# Two Helices Against a Bacterial Phosphoribosyltransferase: A Case Study in Recognition

## The two chains and their meeting place

The target was hypoxanthine phosphoribosyltransferase from a bacterium, an enzyme that salvages purines: MNKIGEVLFSESEILERVNDIAQEINNDYVNKNICFISILKGSFMFASDLMKQIKPDCEMDFLSISEFEGKSSTGQVQIKKDIDISIEGKHVILLENITNTGLTLNYLKKMLLARGPASVKIACFLKRSSIEKENIKIDYQGFQIKDNYLVGYGLDINQKFRNLKEIRHLQKVRK

The binder was a 79-residue minibinder, which began as: SKKKKEEEEKQRQIIKDMMETLREQVEDIKNNPPTLLDLIVALINIRNVIERMTPEDFEEYKDELPEHLKIILEQMAKQ

Backbone model:
Amino acid sequence: MNKIGEVLFSESEILERVNDIAQEINNDYVNKNICFISILKGSFMFASDLMKQIKPDCEMDFLSISEFEGKSSTGQVQIKKDIDISIEGKHVILLENITNTGLTLNYLKKMLLARGPASVKIACFLKRSSIEKENIKIDYQGFQIKDNYLVGYGLDINQKFRNLKEIRHLQKVRK
Amino acid sequence: SKKKKEEEEKQRQIIKDMMETLREQVEDIKNNPPTLLDLIVALINIRNVIERMTPEDFEEYKDELPEHLKIILEQMAKQ
Repeated sequence: MNKIGEVLFSESEILERVNDIAQEINNDYVNKNICFISILKGSFMFASDLMKQIKPDCEMDFLSISEFEGKSSTGQVQIKKDIDISIEGKHVILLENITNTGLTLNYLKKMLLARGPASVKIACFLKRSSIEKENIKIDYQGFQIKDNYLVGYGLDINQKFRNLKEIRHLQKVRK
Repeated sequence: SKKKKEEEEKQRQIIKDMMETLREQVEDIKNNPPTLLDLIVALINIRNVIERMTPEDFEEYKDELPEHLKIILEQMAKQ
């Protein structure tokens, strides 16, 4: 069994970083409309806080994905819920809560690029450090982390703790 | 009219950004061994940007697009 541990990032640290990302996006998308695509379920809080700070006109949709039955080393995933809107000619920002090597994000970016958007950029709130080759450029990055077991701010264990305002370490319960 | 010029400027910006996206894809292909998916998506993006171009847009980019296509096709021949 696991229980929540120490705070890694407080609510105020998270919101400050999200505001900084929003200002970068606001500066880059002057006179452009933005189409946000948020990857369910973990990115919903990041998406909500980010979009509140966005100045350009924007719209949004969601992707829900799962791993194929059997494993894939290419980052390929099963689409459980695809986007409902057309992204043709739109400036897309794909939103992810946490990534390690970027394999899945790279696959999703390619899938979206094939649909004729003007651009697809990646905003990822947490990036785990990796000695492996990075598979995607992250255009807007929140924090770089080395921790493997985190909860809060959309991150979960068994669908629990997503609602915490902060990000915390997860601790193993001793036997 | 002012509104028509504004709309034309927005469409030119979309083409410019699609071309920048294509340049990034092609640069990745040159610097890293591409997968077949990488090559197919790049080809689709060439088609997608051309379909959106006015004749004036096409004149601006017509010398650049064949170079991108050449790089993609050369990598496909290695697959």

All structures and binding effects described here were computed from structure-based predictions; none was measured.

The modelled site combined several kinds of surface. K110, L113 and A114 lay on target helices, H91, S119 and K121 on strands, and K32, E88, G89, G116, P117 and A118 in loops. The binder met them with two helices. Helix 1 ran past G89, H91 and A118, with D17 bridging to K32 and E24 to K121. Helix 2 set L37, V41 and I44 against Y107, K110, L113 and A114, while D38 paired with K110. In each mutant below, swaps were made on the best design so far, called the working design.

## Helix 1 beside G89, H91 and A118

The first mutant carried one swap, I14N. The binder's I14 had rested against the target's G89 and A118, offering them a nonpolar side chain. With I14N, this binder was predicted to grip the target much worse, so the starting design remained the working design. N14 still touched A118 and gained modelled hydrogen bonds to H91 and to the backbone of G89, while R52 elsewhere formed a salt bridge with E88. The likely cost was isoleucine's nonpolar surface, which the new polar contacts did not repay.

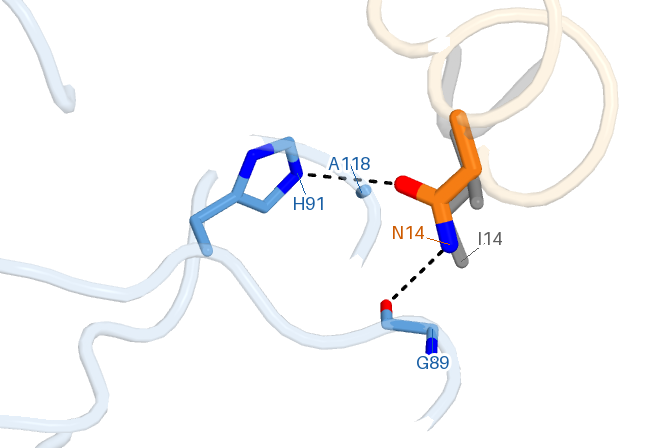
Close-up of I14N, with the old side chain in gray, the new one in orange and target residues G89, H91 and A118 in blue. Here and below, any dashes link polar atoms that lie close in one sampled model; only those that persist from model to model count as bonds in the text.

The next mutant paired M18K with Q25M, both on helix 1. M18 had lain against A118, with a hydrogen bond between the two backbones; Q25 had only grazed L113. The M18K, Q25M variant was expected to bind the target more tightly than the working design, and both swaps were carried forward. K18 formed a salt bridge with E88 and a hydrogen bond to the backbone of G116, and M25 settled against L113. Farther off, N45 gained a hydrogen bond to the backbone of L113 and R52 a salt bridge with E88, while N48 lost its contact with G116. Opposite charge near E88 and nonpolar surface near L113 are both plausible reasons, but their shares could not be separated.

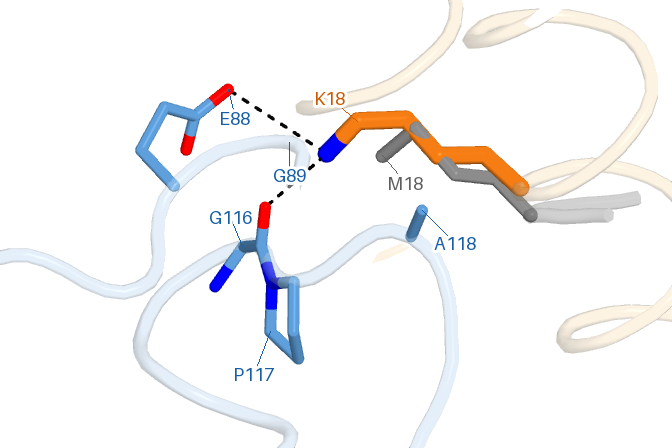
Close-up of M18K beside target residues E88, G89, G116, P117 and A118.

D17Y changed the residue one place before K18. In the working design, D17 touched H91 and hydrogen-bonded to it. The predicted verdict on this variant was strongly destabilizing for binding, and D17 was kept. Y17 could not be placed reliably, so there were no new contacts to interpret. Loss of the acid's negative charge is a plausible reason, though the model could not confirm it.

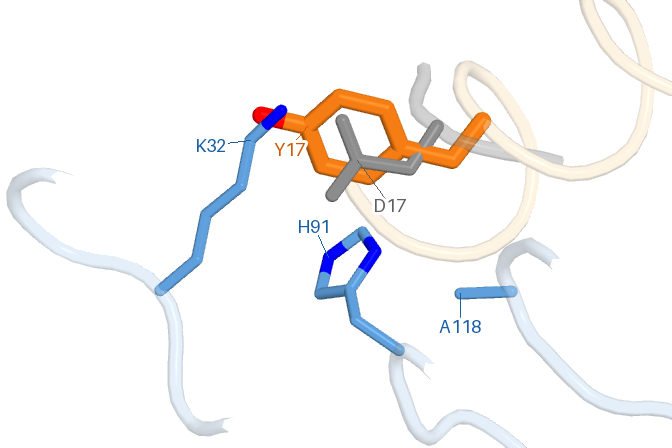
Close-up of D17Y near target residues K32, H91 and A118.

## Helix 2 over K110 and L113

The next mutant joined E24D on helix 1 to N45R on helix 2. E24 had formed a salt bridge with K121, and N45 a hydrogen bond to the backbone of L113. Binding to the target was examined for the pair, and the predicted result was a large loss relative to the working design, which stayed unchanged. Neither new side chain had a trustworthy position. Because aspartate keeps glutamate's charge, the positive charge brought in by arginine is the likelier suspect, but this mutant alone could not settle the matter.

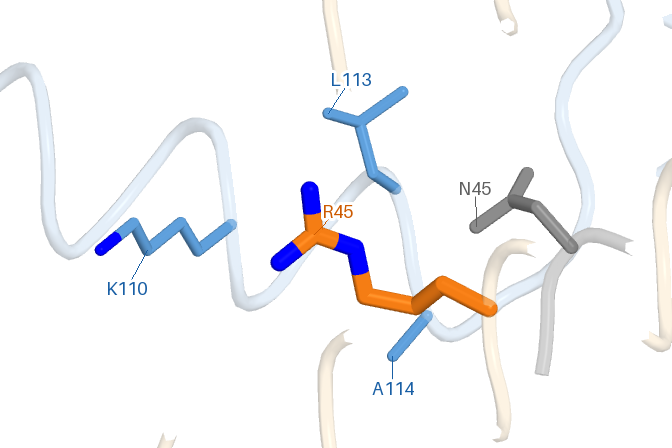
Close-up of N45R near target residues K110, L113 and A114.

V41Y and N48Y then placed two tyrosines on helix 2. V41 had rested against L113, while N48 made only slight contact with E88 and G116. The complex formed by the target and the binder bearing both swaps was predicted to be much looser than with the working design, so neither was kept. The model gave no dependable position for either tyrosine. Too much bulk is a reasonable guess, but nothing showed which swap did the harm.

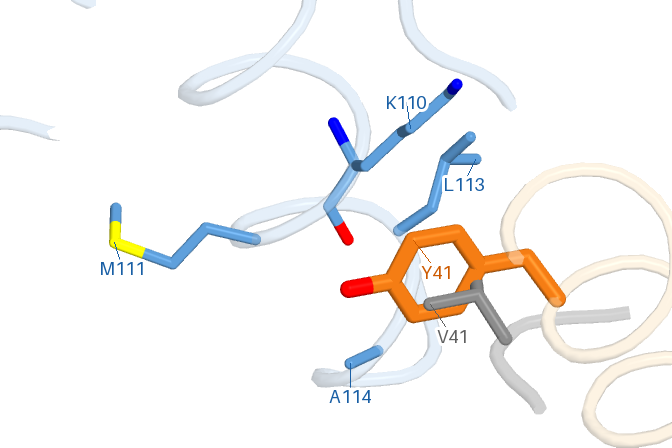
Close-up of V41Y near target residues K110, M111, L113 and A114.

In the D38S mutant, a helix 2 acid gave way to a small neutral residue. D38 had formed a salt bridge with the target's K110. The D38S mutation was predicted to compromise affinity for the target, by a plain rather than a large margin, and D38 stayed. S38 still touched K110, and neighboring L37 now did so too. Serine has no charge to pair with the lysine, which probably explains the loss.

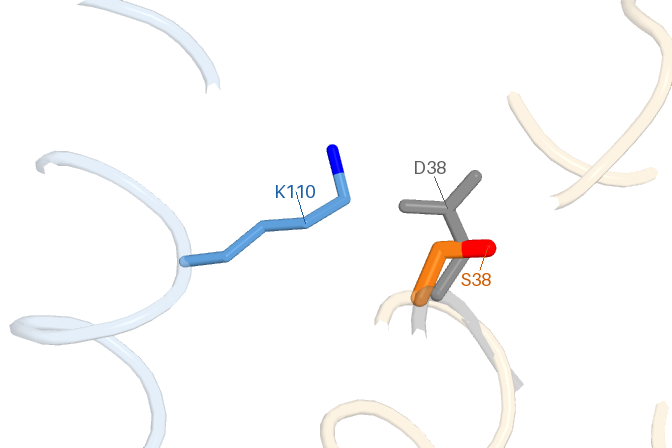
Close-up of D38S beside target residue K110.

## The charged rim: E88, K110 and K121

K18E and N48R came together, one on each helix. K18 had bridged to E88 and hydrogen-bonded to the backbone of G116; N48 had made only slight contact with E88 and G116. With K18E and N48R, this binder was predicted to grip the target far worse, and the working design kept its lysine and asparagine. E18 lay against A118, while R48 formed its own salt bridge with E88 and touched R115 and G116. Losing the positive charge at 18 may have been costly, but the part played by N48R remained open.

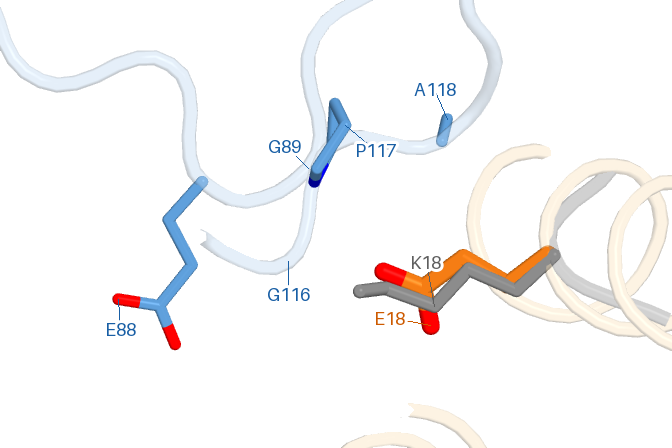
Close-up of K18E beside target residues E88, G89, G116, P117 and A118.

E24L and D38S removed two acids at once. E24 had paired with K121, and D38 with K110. The double variant was predicted to bind the target much less tightly than the working design, and neither swap was kept. Neither L24 nor S38 could be positioned with confidence. The loss of D38's charge fits the earlier result for D38S, but the contacts could not show why the pair fared worse than that single swap.

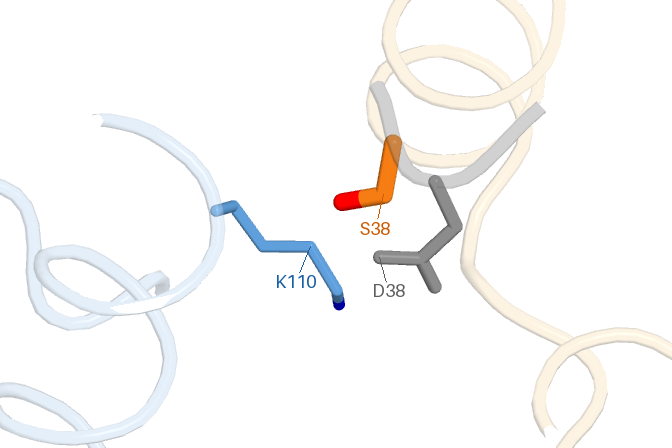
Close-up of D38S, laid onto the earlier design's pose, beside target residue K110.

E24L was then made by itself, again replacing the partner of K121. The verdict was neutral: binding was predicted to be about the same, and the working design kept E24. L24 held no lasting contact with the target, while L37 gained one with K110. The salt bridge to K121 therefore appeared dispensable in this setting, perhaps because L37's added contact made up for it.

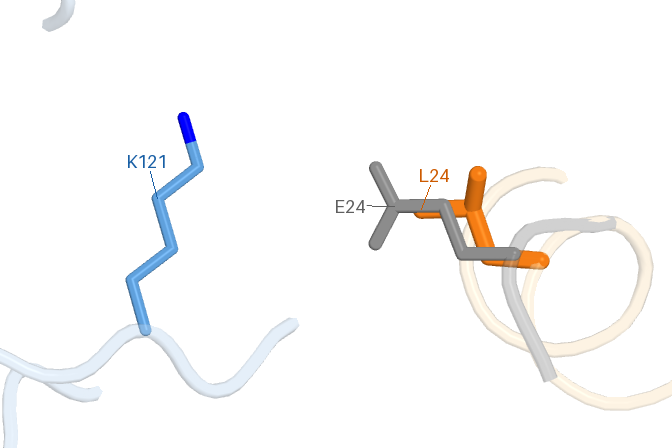
Close-up of E24L near target residue K121.

K18F and N48R returned to the two positions near E88. The lysine's salt bridge and its hydrogen bond to the backbone of G116 were again at stake, along with N48's slight contacts. Binding was examined for this pair too, and the predicted result was a large loss relative to the working design, which did not change. F18 touched G89, G116, P117 and A118. R48 bridged to E88, hydrogen-bonded to the backbone of R115, and lay against R115 and G116. So many contacts do not explain the loss. This mutant and the K18E one shared both the missing lysine and N48R, so either could be at fault.

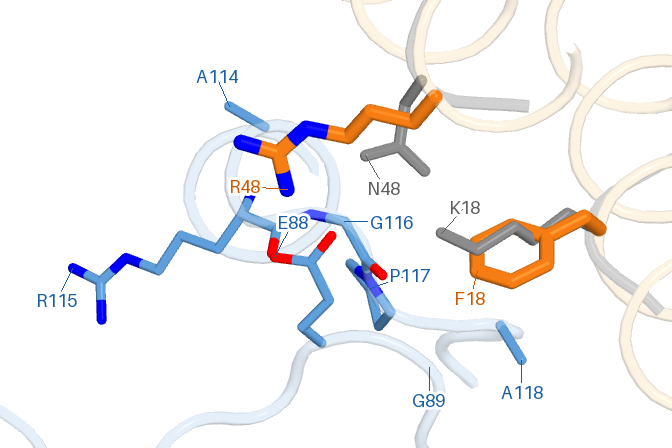
Close-up of K18F and N48R among target residues E88, G89, A114, R115, G116, P117 and A118.

## Helix 2 from L113 to E88

N45S and R52Y altered two helix 2 positions. N45 had hydrogen-bonded to the backbone of L113, and R52 had formed a salt bridge with E88. The complex with both swaps was predicted to be about as tight as with the working design, so neither was adopted. S45 only skimmed L113, and Y52 rested against E88, to which N48 now hydrogen-bonded. Small losses and gains may have balanced, though the pair hides their separate effects.

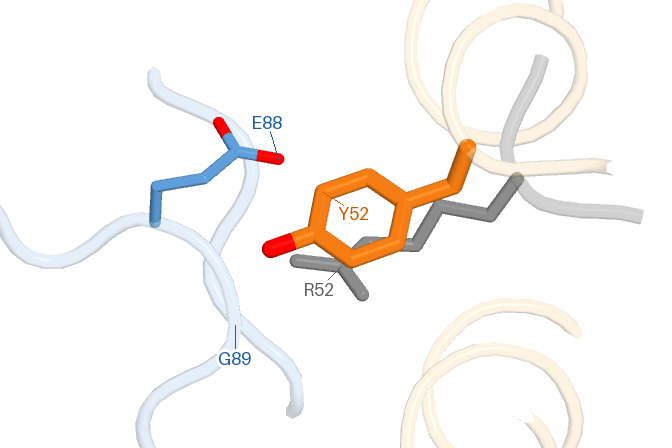
Close-up of R52Y beside target residues E88 and G89.

N45Y put an aromatic residue at position 45, again replacing the asparagine that hydrogen-bonded to the backbone of L113. The N45Y mutation was predicted to boost affinity for the target, and it joined M18K and Q25M in the working design. Y45 lay against L113, G116 and P117 and hydrogen-bonded to the backbone of P117; N48 also gained a hydrogen bond to E88. Tyrosine probably helped by joining a broad nonpolar ring to a polar group.

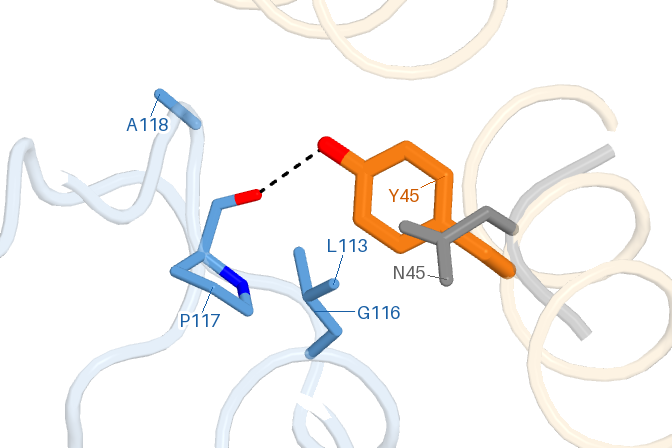
Close-up of N45Y beside target residues L113, G116, P117 and A118.

K30E and R52K came next. K30, near the end of helix 1, had no lasting contact with the target, whereas R52 both touched and bridged to E88. With these swaps, this binder was predicted to grip the target about the same, and the working design was left as it was. E30 also lacked a lasting contact. K52 stayed against E88, though no salt bridge was modelled. Lysine keeps arginine's positive charge, which may be why the change was tolerated.

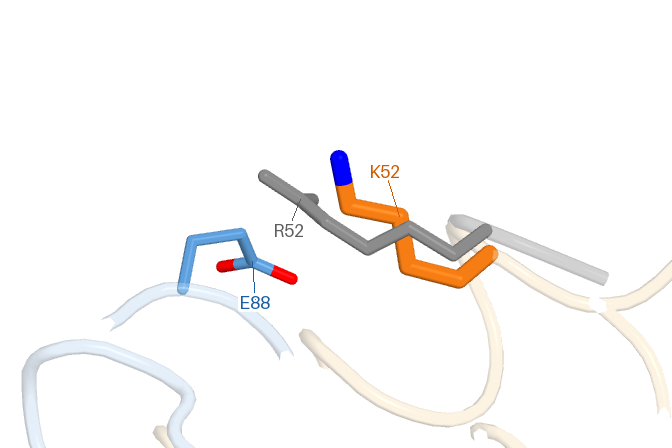
Close-up of R52K beside target residue E88.

E24D and V41A each shortened a side chain. E24 had bridged to K121, and V41 had rested against K110 and L113. The double variant was predicted to bind the target about as well as the working design, which kept both original residues. D24 only brushed K121, and A41 kept K110 but lost L113. Meanwhile L37 gained contact with K110, and D38 a hydrogen bond to N106. These neighboring gains may have offset the losses.

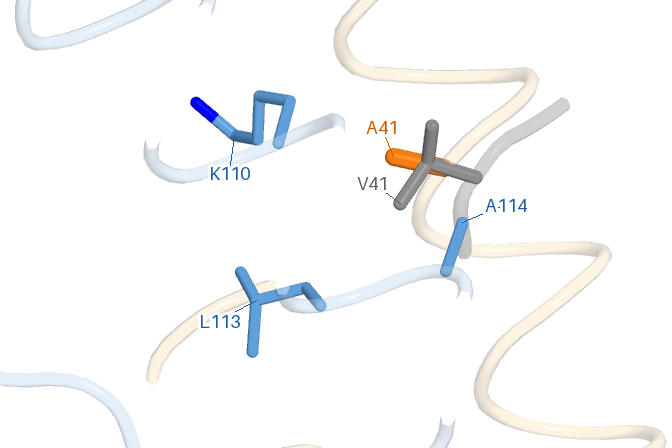
Close-up of V41A near target residues K110, L113 and A114.

## Between H91 and A114

D17T and Y45L changed one residue on each helix. D17 had touched and hydrogen-bonded to H91; Y45 had covered L113, G116 and P117 and hydrogen-bonded to the backbone of P117. The predicted verdict on the pair was strongly destabilizing, and both original residues stayed. T17 merely skimmed A118 and S119, and L45 held no lasting contact. I14 gained A118, but T21, E24 and M25 lost their contacts with A118, K121 and L113. Loss of the acid at 17 fits the D17Y result too, although Y45L may have contributed.

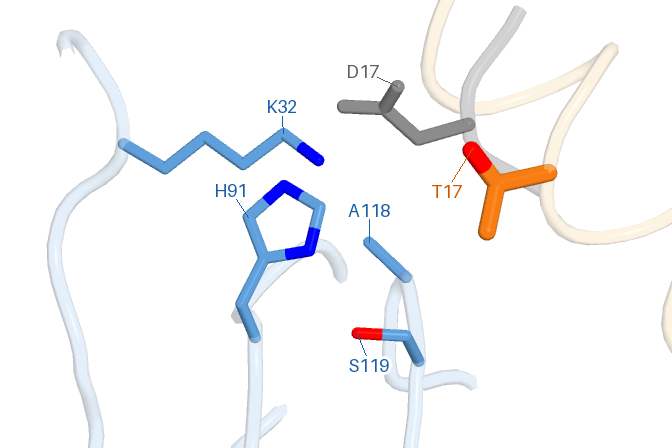
Close-up of D17T near target residues K32, H91, A118 and S119.

I44D placed an acid in the middle of helix 2, where I44 had rested against A114. Binding was examined for this variant, and the predicted result was a large loss relative to the working design, which kept its isoleucine. D44 made only marginal contact with A114. A charged group is poorly suited to a nonpolar contact, which is the probable reason.

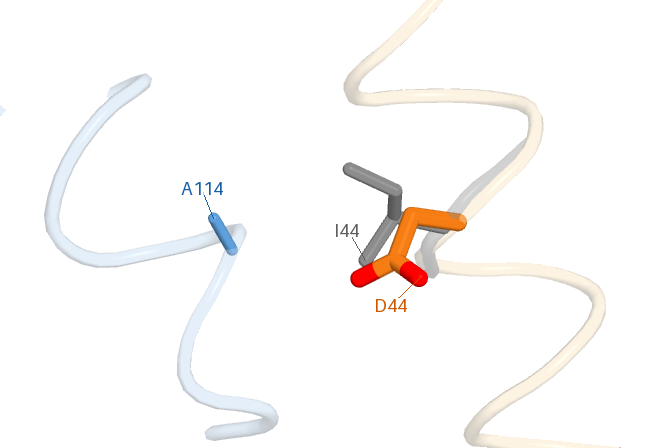
Close-up of I44D beside target residue A114.

## The finished design

The best design overall carried M18K, Q25M and N45Y, and was predicted to bind far better than the starting one: SKKKKEEEEKQRQIIKDKMETLREMVEDIKNNPPTLLDLIVALIYIRNVIERMTPEDFEEYKDELPEHLKIILEQMAKQ

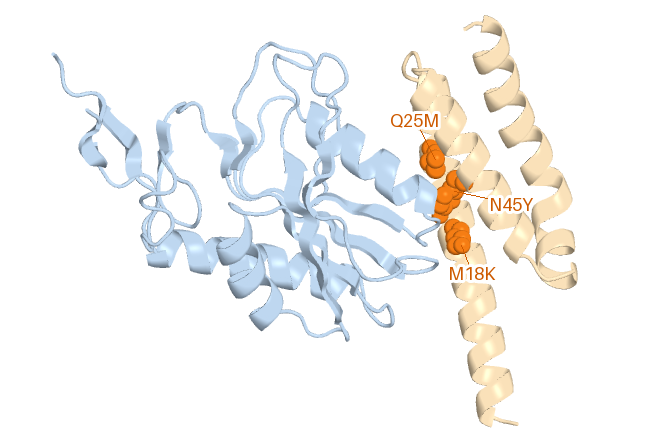
The whole final complex, with the target in pale blue, the binder in pale orange and the side chains that differ from the start as orange spheres.

## What this target wants from a binder

The predictions favor a nonpolar core with selected charges around it. On helix 1, position 14 calls for a nonpolar side chain near G89 and A118, and asparagine should be avoided. Position 17 favors aspartate beside H91: both replacements accompanied large predicted losses, though one came with a second swap. Lysine at 18 suits E88, and methionine at 25 suits L113, but their gain was shared.

On helix 2, an acid at 38 is favored opposite K110, and isoleucine at 44 against A114, where a charge should be avoided. Tyrosine at 45 is the best supported choice, reaching L113, G116 and P117. Arginine there is a poor prospect, though it was tried only alongside E24D. Position 41 appears to accept a small nonpolar residue; tyrosine there is doubtful, having been tried only with N48Y. Arginine or tyrosine at 48 also warrants caution, since each appeared only in losing pairs.

Other positions look more forgiving. The salt bridge from E24 to K121 seems expendable, and position 52 tolerated lysine and tyrosine in paired swaps. The broader lesson is that adding contacts is not enough: the predictions favor side chains whose charge and polarity match the target surface they meet.